# Nanobody variants against deoxyribose-phosphate aldolase

The target is deoxyribose-phosphate aldolase from Corynebacterium.

Target sequence: MEEVRSQSAGQHRVLVSPHHVLAAEGAEHVIAVAGYPTGRHHSLVKAAEARLAVQSGAAEVWVAVDALLGDATSLLSELVTLREACPLPVRLGLILPEYPALPVVEYVRAAEQAGYQCLIETGSVVSDDEAPDTQLSIESL

Starting nanobody, numbered sequentially along the chain: EVQLVESGGGLVQTGDSLRLSCAASGSGVIIGDMAWFRQAPGKQRELVARVARDGSTSYADFAKVRFTISRDTAKQTVYLQMSSLRPEDTAVYYCAVKVRLNAYWGQGTQVTVSS

This is the structural model for those sequences.
Amino acid sequence: MEEVRSQSAGQHRVLVSPHHVLAAEGAEHVIAVAGYPTGRHHSLVKAAEARLAVQSGAAEVWVAVDALLGDATSLLSELVTLREACPLPVRLGLILPEYPALPVVEYVRAAEQAGYQCLIETGSVVSDDEAPDTQLSIESL
Amino acid sequence: EVQLVESGGGLVQTGDSLRLSCAASGSGVIIGDMAWFRQAPGKQRELVARVARDGSTSYADFAKVRFTISRDTAKQTVYLQMSSLRPEDTAVYYCAVKVRLNAYWGQGTQVTVSS
């Protein structure tokens, strides 16, 4: 599992698979992934994975979704399922598929409606002039 | 809006080379990543290669040795040089570009590799 470290605000952040959350002992902020990398797992499997990661100490979960999903209602339903499995104050991020079937505005809208905190870009580093119009922070994986 | 025009596909023999081109146009748009995907009959569309604005590239495992992606930023055109073509490379090849992270797709160009 890749380790992510943030230099901002002195926060030491670690990105781990849900199975490895306990191995990240000593990090100030543990982020687990759910459904990563493919996003092609059943929503309830992703929800269980996320809840277990949070129970093991993850403060944030980044959720992967199926790039081929072409239904915004189904997208929102899945994101809500994950939000319900991981209630606040747990932070949630939506991992944007690199070349999604739905327009990015639909991902932004769904993440905002489901109470997510950030969007995660997995491709090239996104400059400000390439970013979607949103109040959500944009992170890189 | 962004429009994509692919060209360069066709029928070739095993071992041949082809160069695919895709020109992207649109008033006032900033084009981020450009990419090639392919879809064989009955299979899911799969990434072949992508190239970022800064020129960095990424390839699917099957493409790493035989295919080369490049872009001409002035023309906003992405190319896929395909060498040592095999029958399993037969597919519709799609150009894709990102504008404000939204994916835009070309109509596709057929590549057929006969034995």
């Amino acid at each position: 599992m890749e380790e992510v470290r943030s230099q901002s605000a002195g926060q030491h952040r670690v990105l781990v698979s849900p199975h490895h959350v306990l191995a990240a002992e000593g990090a100030e902020h543990v982020i687990a992934v759910a459904g990563y990398p493919t996003g092609r797992h059943h929503s309830l499997v992703k929800a269980a994975e996320a809840r277990l990661a949070v129970q093991s100490g993850a403060a944030e979960v980044w959720v992967a979704v199926d790039a081929l999903l072409g239904d915004a209602t189904s997208l929102l339903s899945e994101l809500v399922t994950l939000r319900e499995a991981c209630p606040l104050p747990v932070r949630l991020g939506l991992i944007l598929p690199e070349y999604p079937a739905l327009p990015v505005v639909e991902y932004v809208r769904a993440a905002e409606q489901a109470g997510y905190q950030c969007l995660i870009e997995t491709g090239s580093v996104v400059s400000d002039d390439e970013a979607p119009d949103t109040q959500l922070s944009i992170e890189s994986l | 809006e962004v429009q994509l025009v692919e060209s360069g596909g066709g029928l070739v023999q095993t071992g041949d080379s082809l160069r695919l081109s895709c020109a992207a146009s649109g008033s006032g748009v900033i084009i981020g990543d450009m990419a090639w995907f392919r879809q064989a009959p009955g299979k899911q569309r799969e990434l072949v290669a992508r190239v970022a604005r800064d020129g960095s590239t990424s390839y699917a495992d099957f493409a790493k040795v035989r295919f080369t992606i490049s872009r001409d930023t002035a023309k906003q055109t992405v190319y896929l040089q395909m060498s040592s073509l095999r029958p399993e490379d037969t597919a519709v090849y799609y150009c894709a570009v990102k504008v404000r992270l939204n994916a835009y797709w070309g109509q596709g160009t057929q590549v057929t590799v006969s034995s």

All structures and outcomes here are computed predictions, not assay results.

## 1. N102R and A103S

In the binder's CDR3, Asn102 touches target Pro103 and hydrogen-bonds to the Val104 backbone, while Ala103 rests against target Tyr99. With N102R and A103S, the predicted outcome for binding is a decline. The variant has no reliable pose, and either replacement could be responsible. The starting design remains the template, which changes only when a variant outranks it.

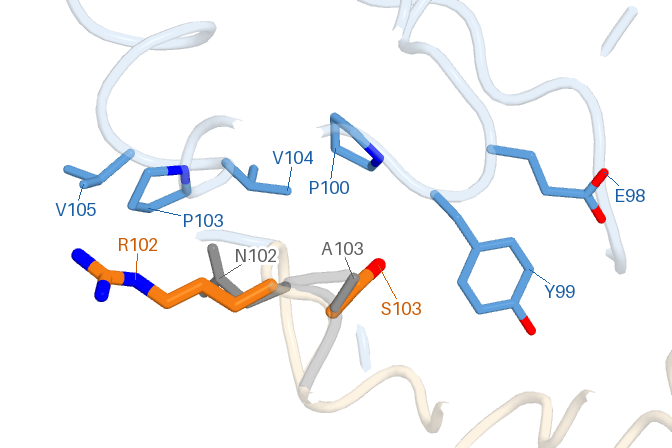
N102R and A103S overlaid on the template's pose near target Tyr99, Pro103 and Val104, with old side chains gray, new ones orange and target residues blue. Only one of the repeated predictions is pictured each time, with dashes for its possible hydrogen bonds; the text goes by what most predictions agree on, which may be fewer bonds.

## 2. D33T and L101N

Binder Asp33, in CDR1, hydrogen-bonds to target Ser124 near the like-charged Glu98. Binder Leu101, in CDR3, contacts target Val104, Val126 and Pro132. D33T with L101N is a predicted loss for binding. The pose becomes uncertain, perhaps because asparagine covers that nonpolar patch poorly.

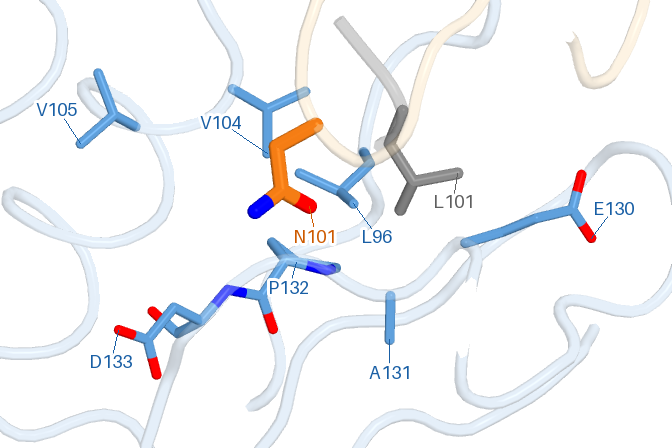
L101N overlaid on the template's pose near target Val104 and Pro132.

## 3. D33Y

D33Y alone puts an aromatic ring in place of the aspartate bonded to target Ser124. As modelled, it is a loss for binding. No clear pose emerges, so removing the charge near target Glu98 is not enough. The ring may be too bulky here.

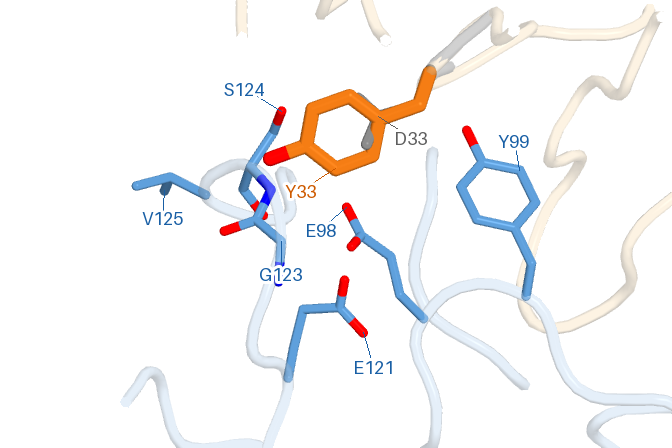
D33Y overlaid on the template's pose near target Glu98, Tyr99 and Ser124.

## 4. I30L and N102S

Binder Ile30, in CDR1, lies against target Asp129, and binder Asn102 bonds to the target's Val104 backbone. I30L with N102S weakens predicted binding. The model cannot place the variant with confidence. Serine may be too short to keep the bond, although I30L could also contribute.

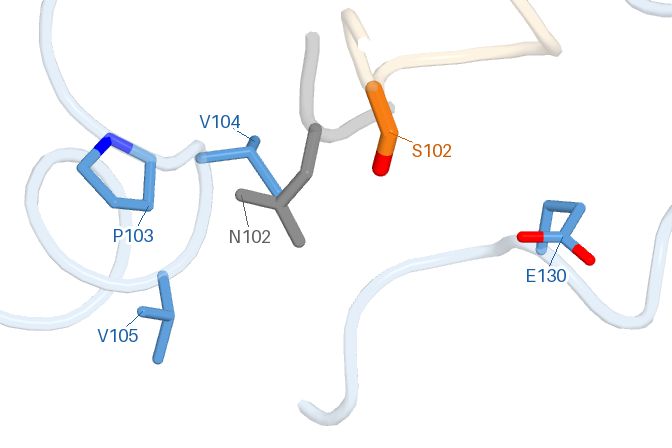
N102S beside target Pro103 and Val104.

## 5. A52S and N102R

Binder Ala52, in CDR2, only grazes target Ser124, while binder Asn102 holds the target's Val104 backbone. A52S and N102R are made together, and the expected outcome is a decline in binding. The pose is again unresolved. Arg102 is shared with variant 1, which casts suspicion on it without isolating it.

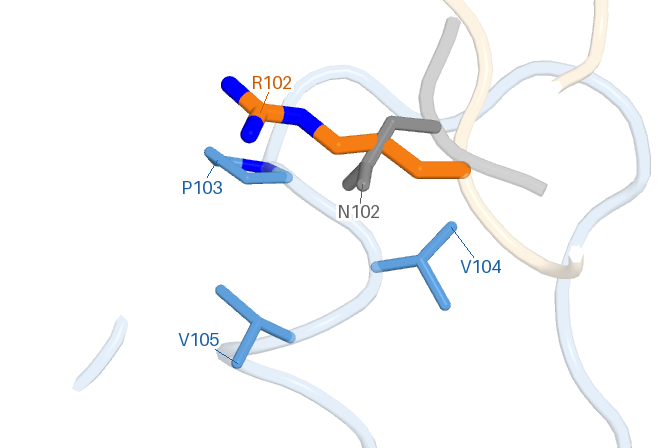
N102R beside target Pro103 and Val104.

## 6. L101R

L101R replaces the leucine that contacts target Val104, Val126 and Pro132. It is a predicted gain for binding and enters the template.

Arg101 still touches target Val104 and Pro132, and adds contact with Ala131, a salt bridge to Glu121 and a hydrogen bond to the Glu130 backbone. Its long stem likely stands in for leucine while its charged tip reaches polar partners. The pose shifts, costing binder Asp33 its bond to target Ser124 and binder Gln44 its contact with target Leu68.

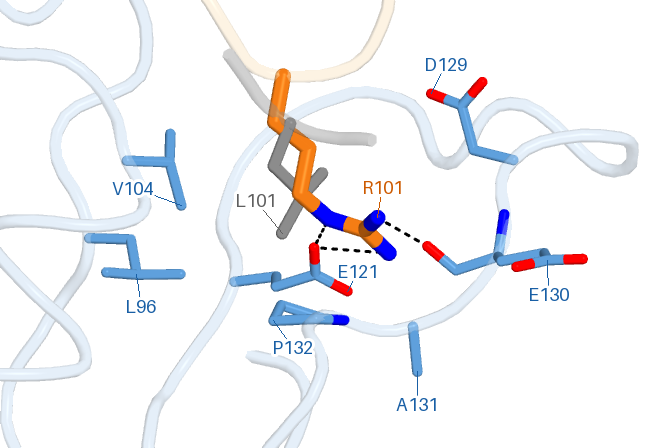
L101R among target Val104, Glu121, Glu130 and Pro132.

## 7. K98F

Binder Lys98, in CDR3, lies along target Glu98 and Tyr99 and hydrogen-bonds to the Glu98 backbone. By prediction, K98F is a large loss for binding. No dependable pose remains, probably because phenylalanine offers neither a side-chain hydrogen-bond donor nor a positive charge to this acidic surface.

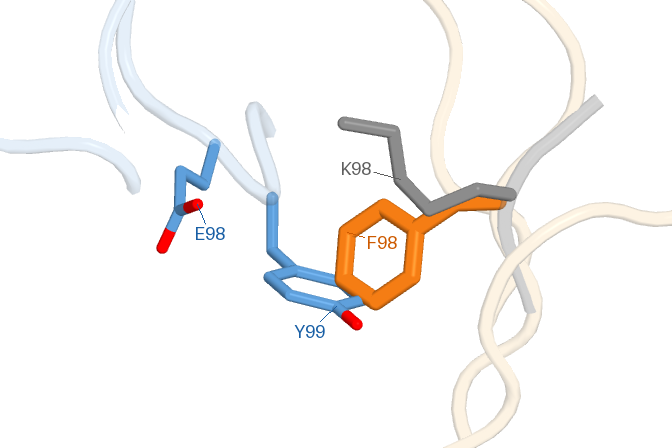
K98F overlaid on the template's pose near target Glu98 and Tyr99.

## 8. R50Y and A103G

Binder Arg50, in CDR2, forms a salt bridge with target Glu98, and binder Ala103 touches target Tyr99. R50Y with A103G sharply weakens predicted binding. The variant has no settled pose. It gives up both a charge pair and a packing methyl group, and either could matter.

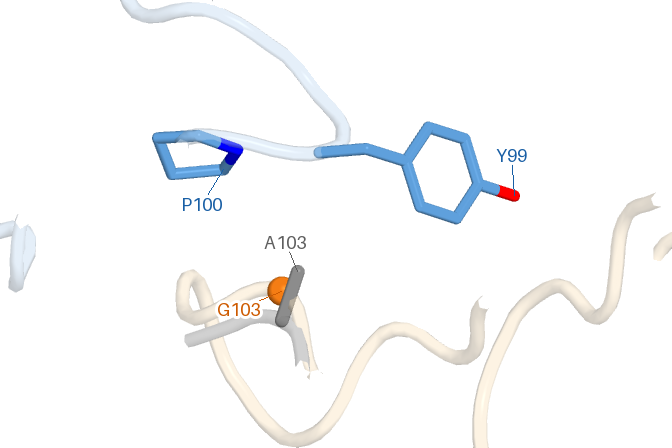
A103G beside target Tyr99 and Pro100.

## 9. R50N and R100I

R50N replaces the binder's partner for target Glu98, and R100I replaces a CDR3 arginine lying against target Asp129. The computed outcome for binding is a steep decline. The pose is uncertain, plausibly because two positive charges leave an acidic site.

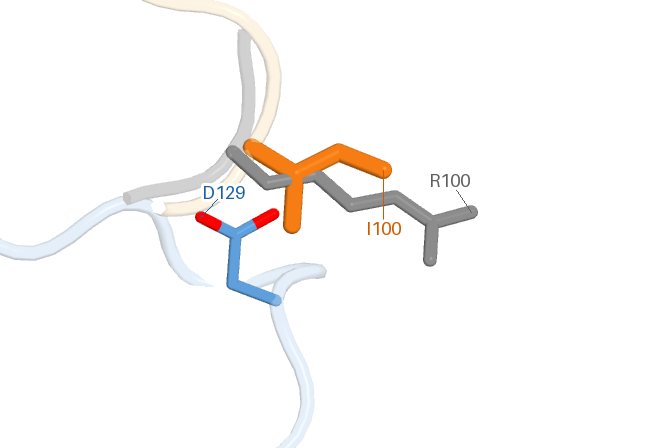
R100I overlaid on the template's pose near target Asp129.

## 10. A103D

A103D puts a carboxylate where the binder's alanine meets target Tyr99. It is a major loss for predicted binding. No convincing pose is found. Aspartate is probably costly to bury against the ring, and target Glu98 nearby may repel it.

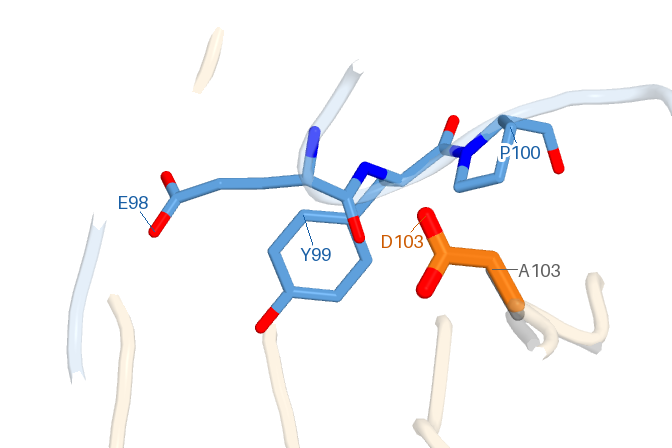
A103D overlaid on the template's pose near target Glu98, Tyr99 and Pro100.

## 11. K98R and R100K

Binder Lys98 contacts target Glu98 and Tyr99, and binder Arg100 touches target Asp129. In the model, K98R with R100K is a gain for binding, and both are carried forward.

Arg98 keeps the lysine's packing and backbone hydrogen bond, while Lys100 has no persistent target contact. Binder framework residue Trp105 now reaches target Leu68. These contacts do not clearly explain the gain or assign it to either replacement.

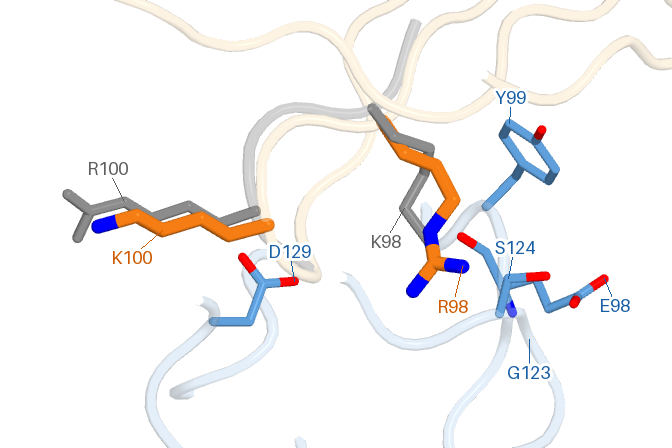
K98R and R100K near target Glu98, Tyr99 and Asp129.

## 12. R98E and N102H

Binder Arg98 and Asn102 hydrogen-bond to the target backbone at Glu98 and Val104, respectively. R98E with N102H greatly weakens predicted binding. The variant cannot be placed reliably. A negative charge facing target Glu98 is a likely cause, though the histidine may also fit poorly.

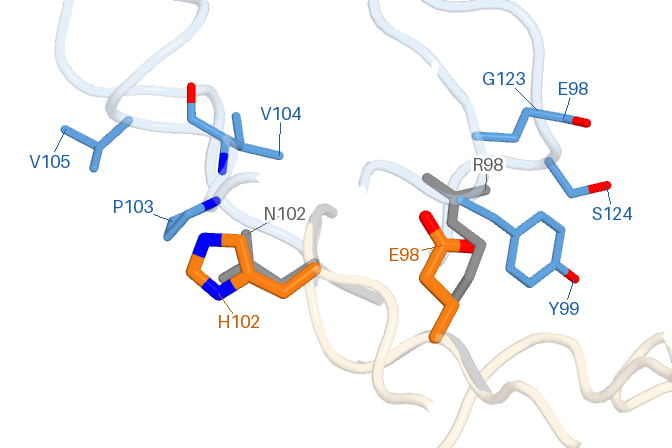
R98E and N102H overlaid on the template's pose near target Glu98, Tyr99 and Val104.

## 13. D33N and K100N

Binder Asp33 now only brushes target Tyr99, and binder Lys100 has no lasting partner. With D33N and K100N, the predicted outcome for binding is an improvement. Both join the template.

Asn100 lies against target Glu130 and hydrogen-bonds to its side chain and backbone. Asn33 lightly touches target Tyr99 and Ser124, while binder Arg45 loses contact with target Leu68. The new bonds may help, as may removing a negative charge with little change in shape.

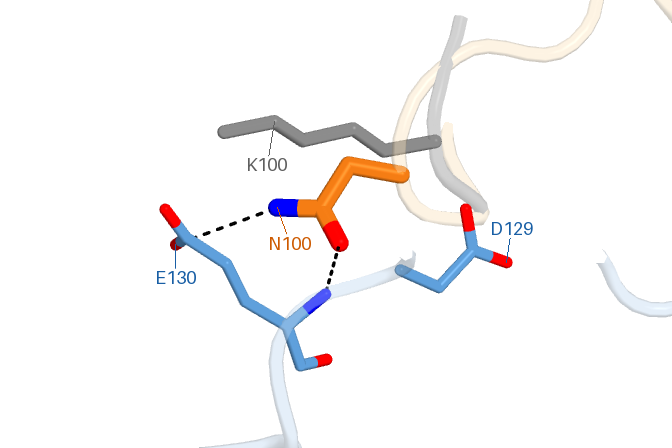
K100N beside target Asp129 and Glu130.

## 14. S58T and R101L

Binder Ser58, in CDR2, makes no stable target contact. Binder Arg101 pairs with target Glu121, bonds to the Glu130 backbone and touches Val104, Asp129 and Pro132. S58T with R101L is a large predicted loss for binding. The pose is no longer clear. Leucine cannot make arginine's polar contacts, which fits variant 6, although S58T is not tested separately.

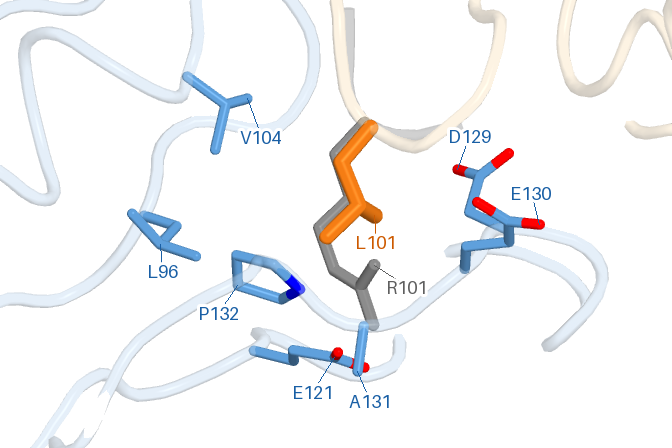
R101L among target Val104, Glu121, Glu130 and Pro132.

## 15. R53Y and R101K

Binder Arg53, in CDR2, touches target Val126 and forms a salt bridge with Asp128, while binder Arg101 pairs with target Glu121. As computed, R53Y with R101K is a heavy loss for binding. No trustworthy pose results. Lysine keeps the charge but may not reproduce arginine's reach and hydrogen bonding, and Tyr53 could also interfere.

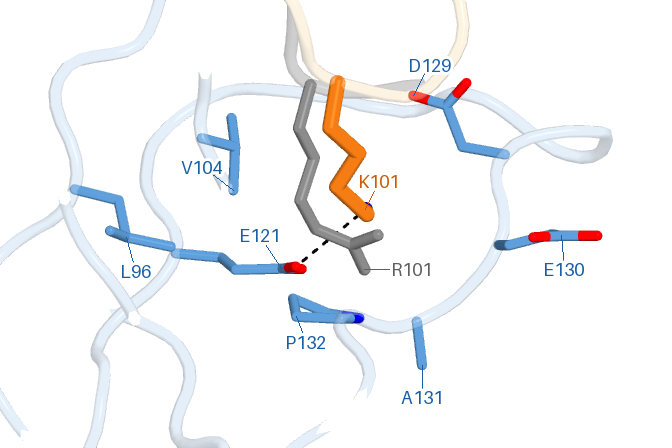
R101K among target Val104, Glu121, Glu130 and Pro132.

## 16. A103V

A103V enlarges the alanine that now sits against target Tyr99 and Pro100. It weakens predicted binding. Val103 keeps the Tyr99 contact but loses Pro100, suggesting that a branched side chain fits this space less well.

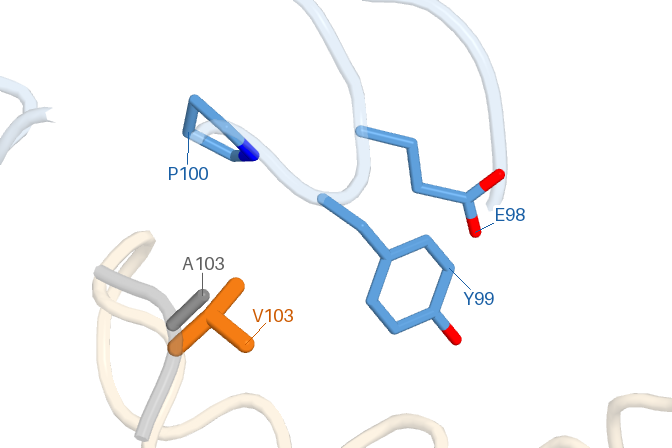
A103V beside target Tyr99 and Pro100.

## 17. R53L and N102Y

Binder Arg53 contacts target Val126 and Asp128, and binder Asn102 touches target Val104 and bonds to its backbone. With R53L and N102Y, the expected outcome for binding is a severe decline. The pose is undetermined. Tyrosine may be too large to preserve the backbone bond, but its effect cannot be separated from that of Leu53.

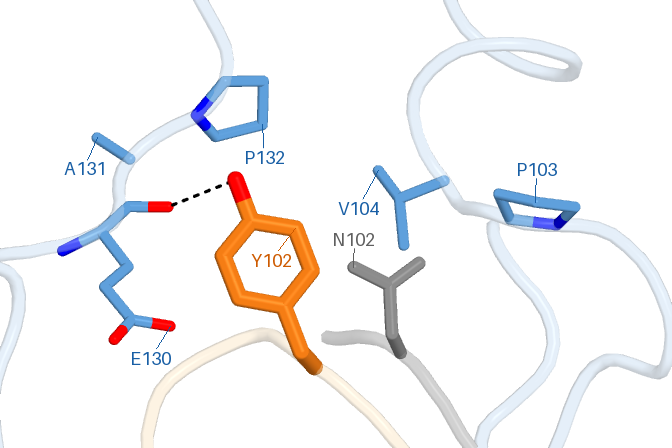
N102Y near target Pro103, Val104 and Pro132.

## 18. G32Y and R53S

Binder Gly32, in CDR1, has no consistent target contact, while binder Arg53 touches target Val126 and pairs with Asp128. G32Y with R53S is a predicted gain for binding, and both are kept.

Tyr32 now rests on target Val126, and Ser53 only skims target Ser124, Val125 and Val126. The Asp128 salt bridge is therefore dispensable in this combination. The small serine may leave room for the ring to take over the packing.

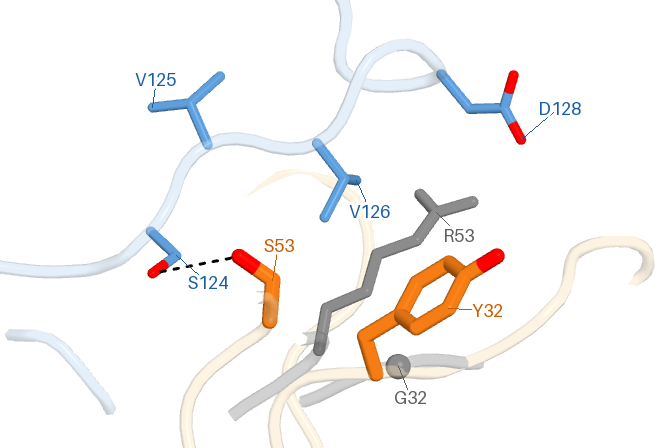
G32Y and R53S near target Ser124, Val126 and Asp128.

## Final design

Variant 18 is the best overall, with a confidently modelled interface and much better predicted binding than the start. Its net replacements are G32Y, D33N, R53S, K98R, R100N and L101R.

Final sequence: EVQLVESGGGLVQTGDSLRLSCAASGSGVIIYNMAWFRQAPGKQRELVARVASDGSTSYADFAKVRFTISRDTAKQTVYLQMSSLRPEDTAVYYCAVRVNRNAYWGQGTQVTVSS

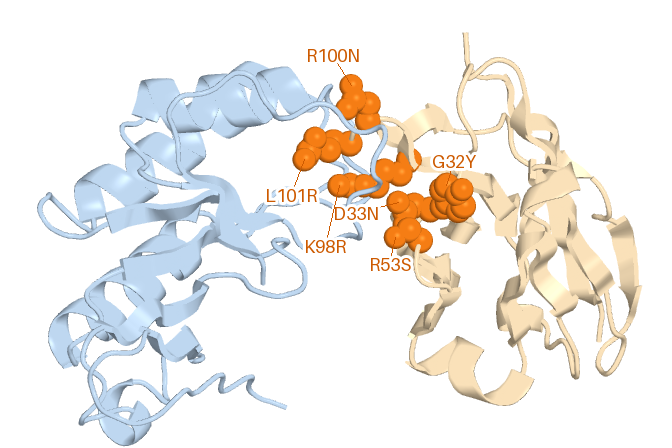
The final complex, with the target pale blue, the binder pale orange and side chains that differ from the start as orange spheres.

## What the predictions favor

The predictions favor a close-fitting, largely nonpolar surface around target Tyr99, supplied by binder Ala35, Phe37, Ala96, Ala103 and Trp105. At binder position 103, valine and aspartate each rank below alanine.

The target's acidic residues call for well-placed positive charge. Binder Arg50 pairs with target Glu98, and binder Arg98 and Arg101 both pair with target Glu121 in the final model. Arg101 has the clearest support, since it improves predicted binding as a single replacement.

Small neutral amides suit the target's exposed backbone: binder Asn33 bonds to target Ser124, Asn100 to Glu130 and Asn102 to Val104. Binder Tyr32, accompanied by a small Ser53, covers target Val126.

The predictions disfavor aromatic rings at binder positions 33 and 98, and added negative charge near target Glu98 and Tyr99. Every variant that replaces binder Arg50 or Asn102 also ranks lower, though always with a second replacement present.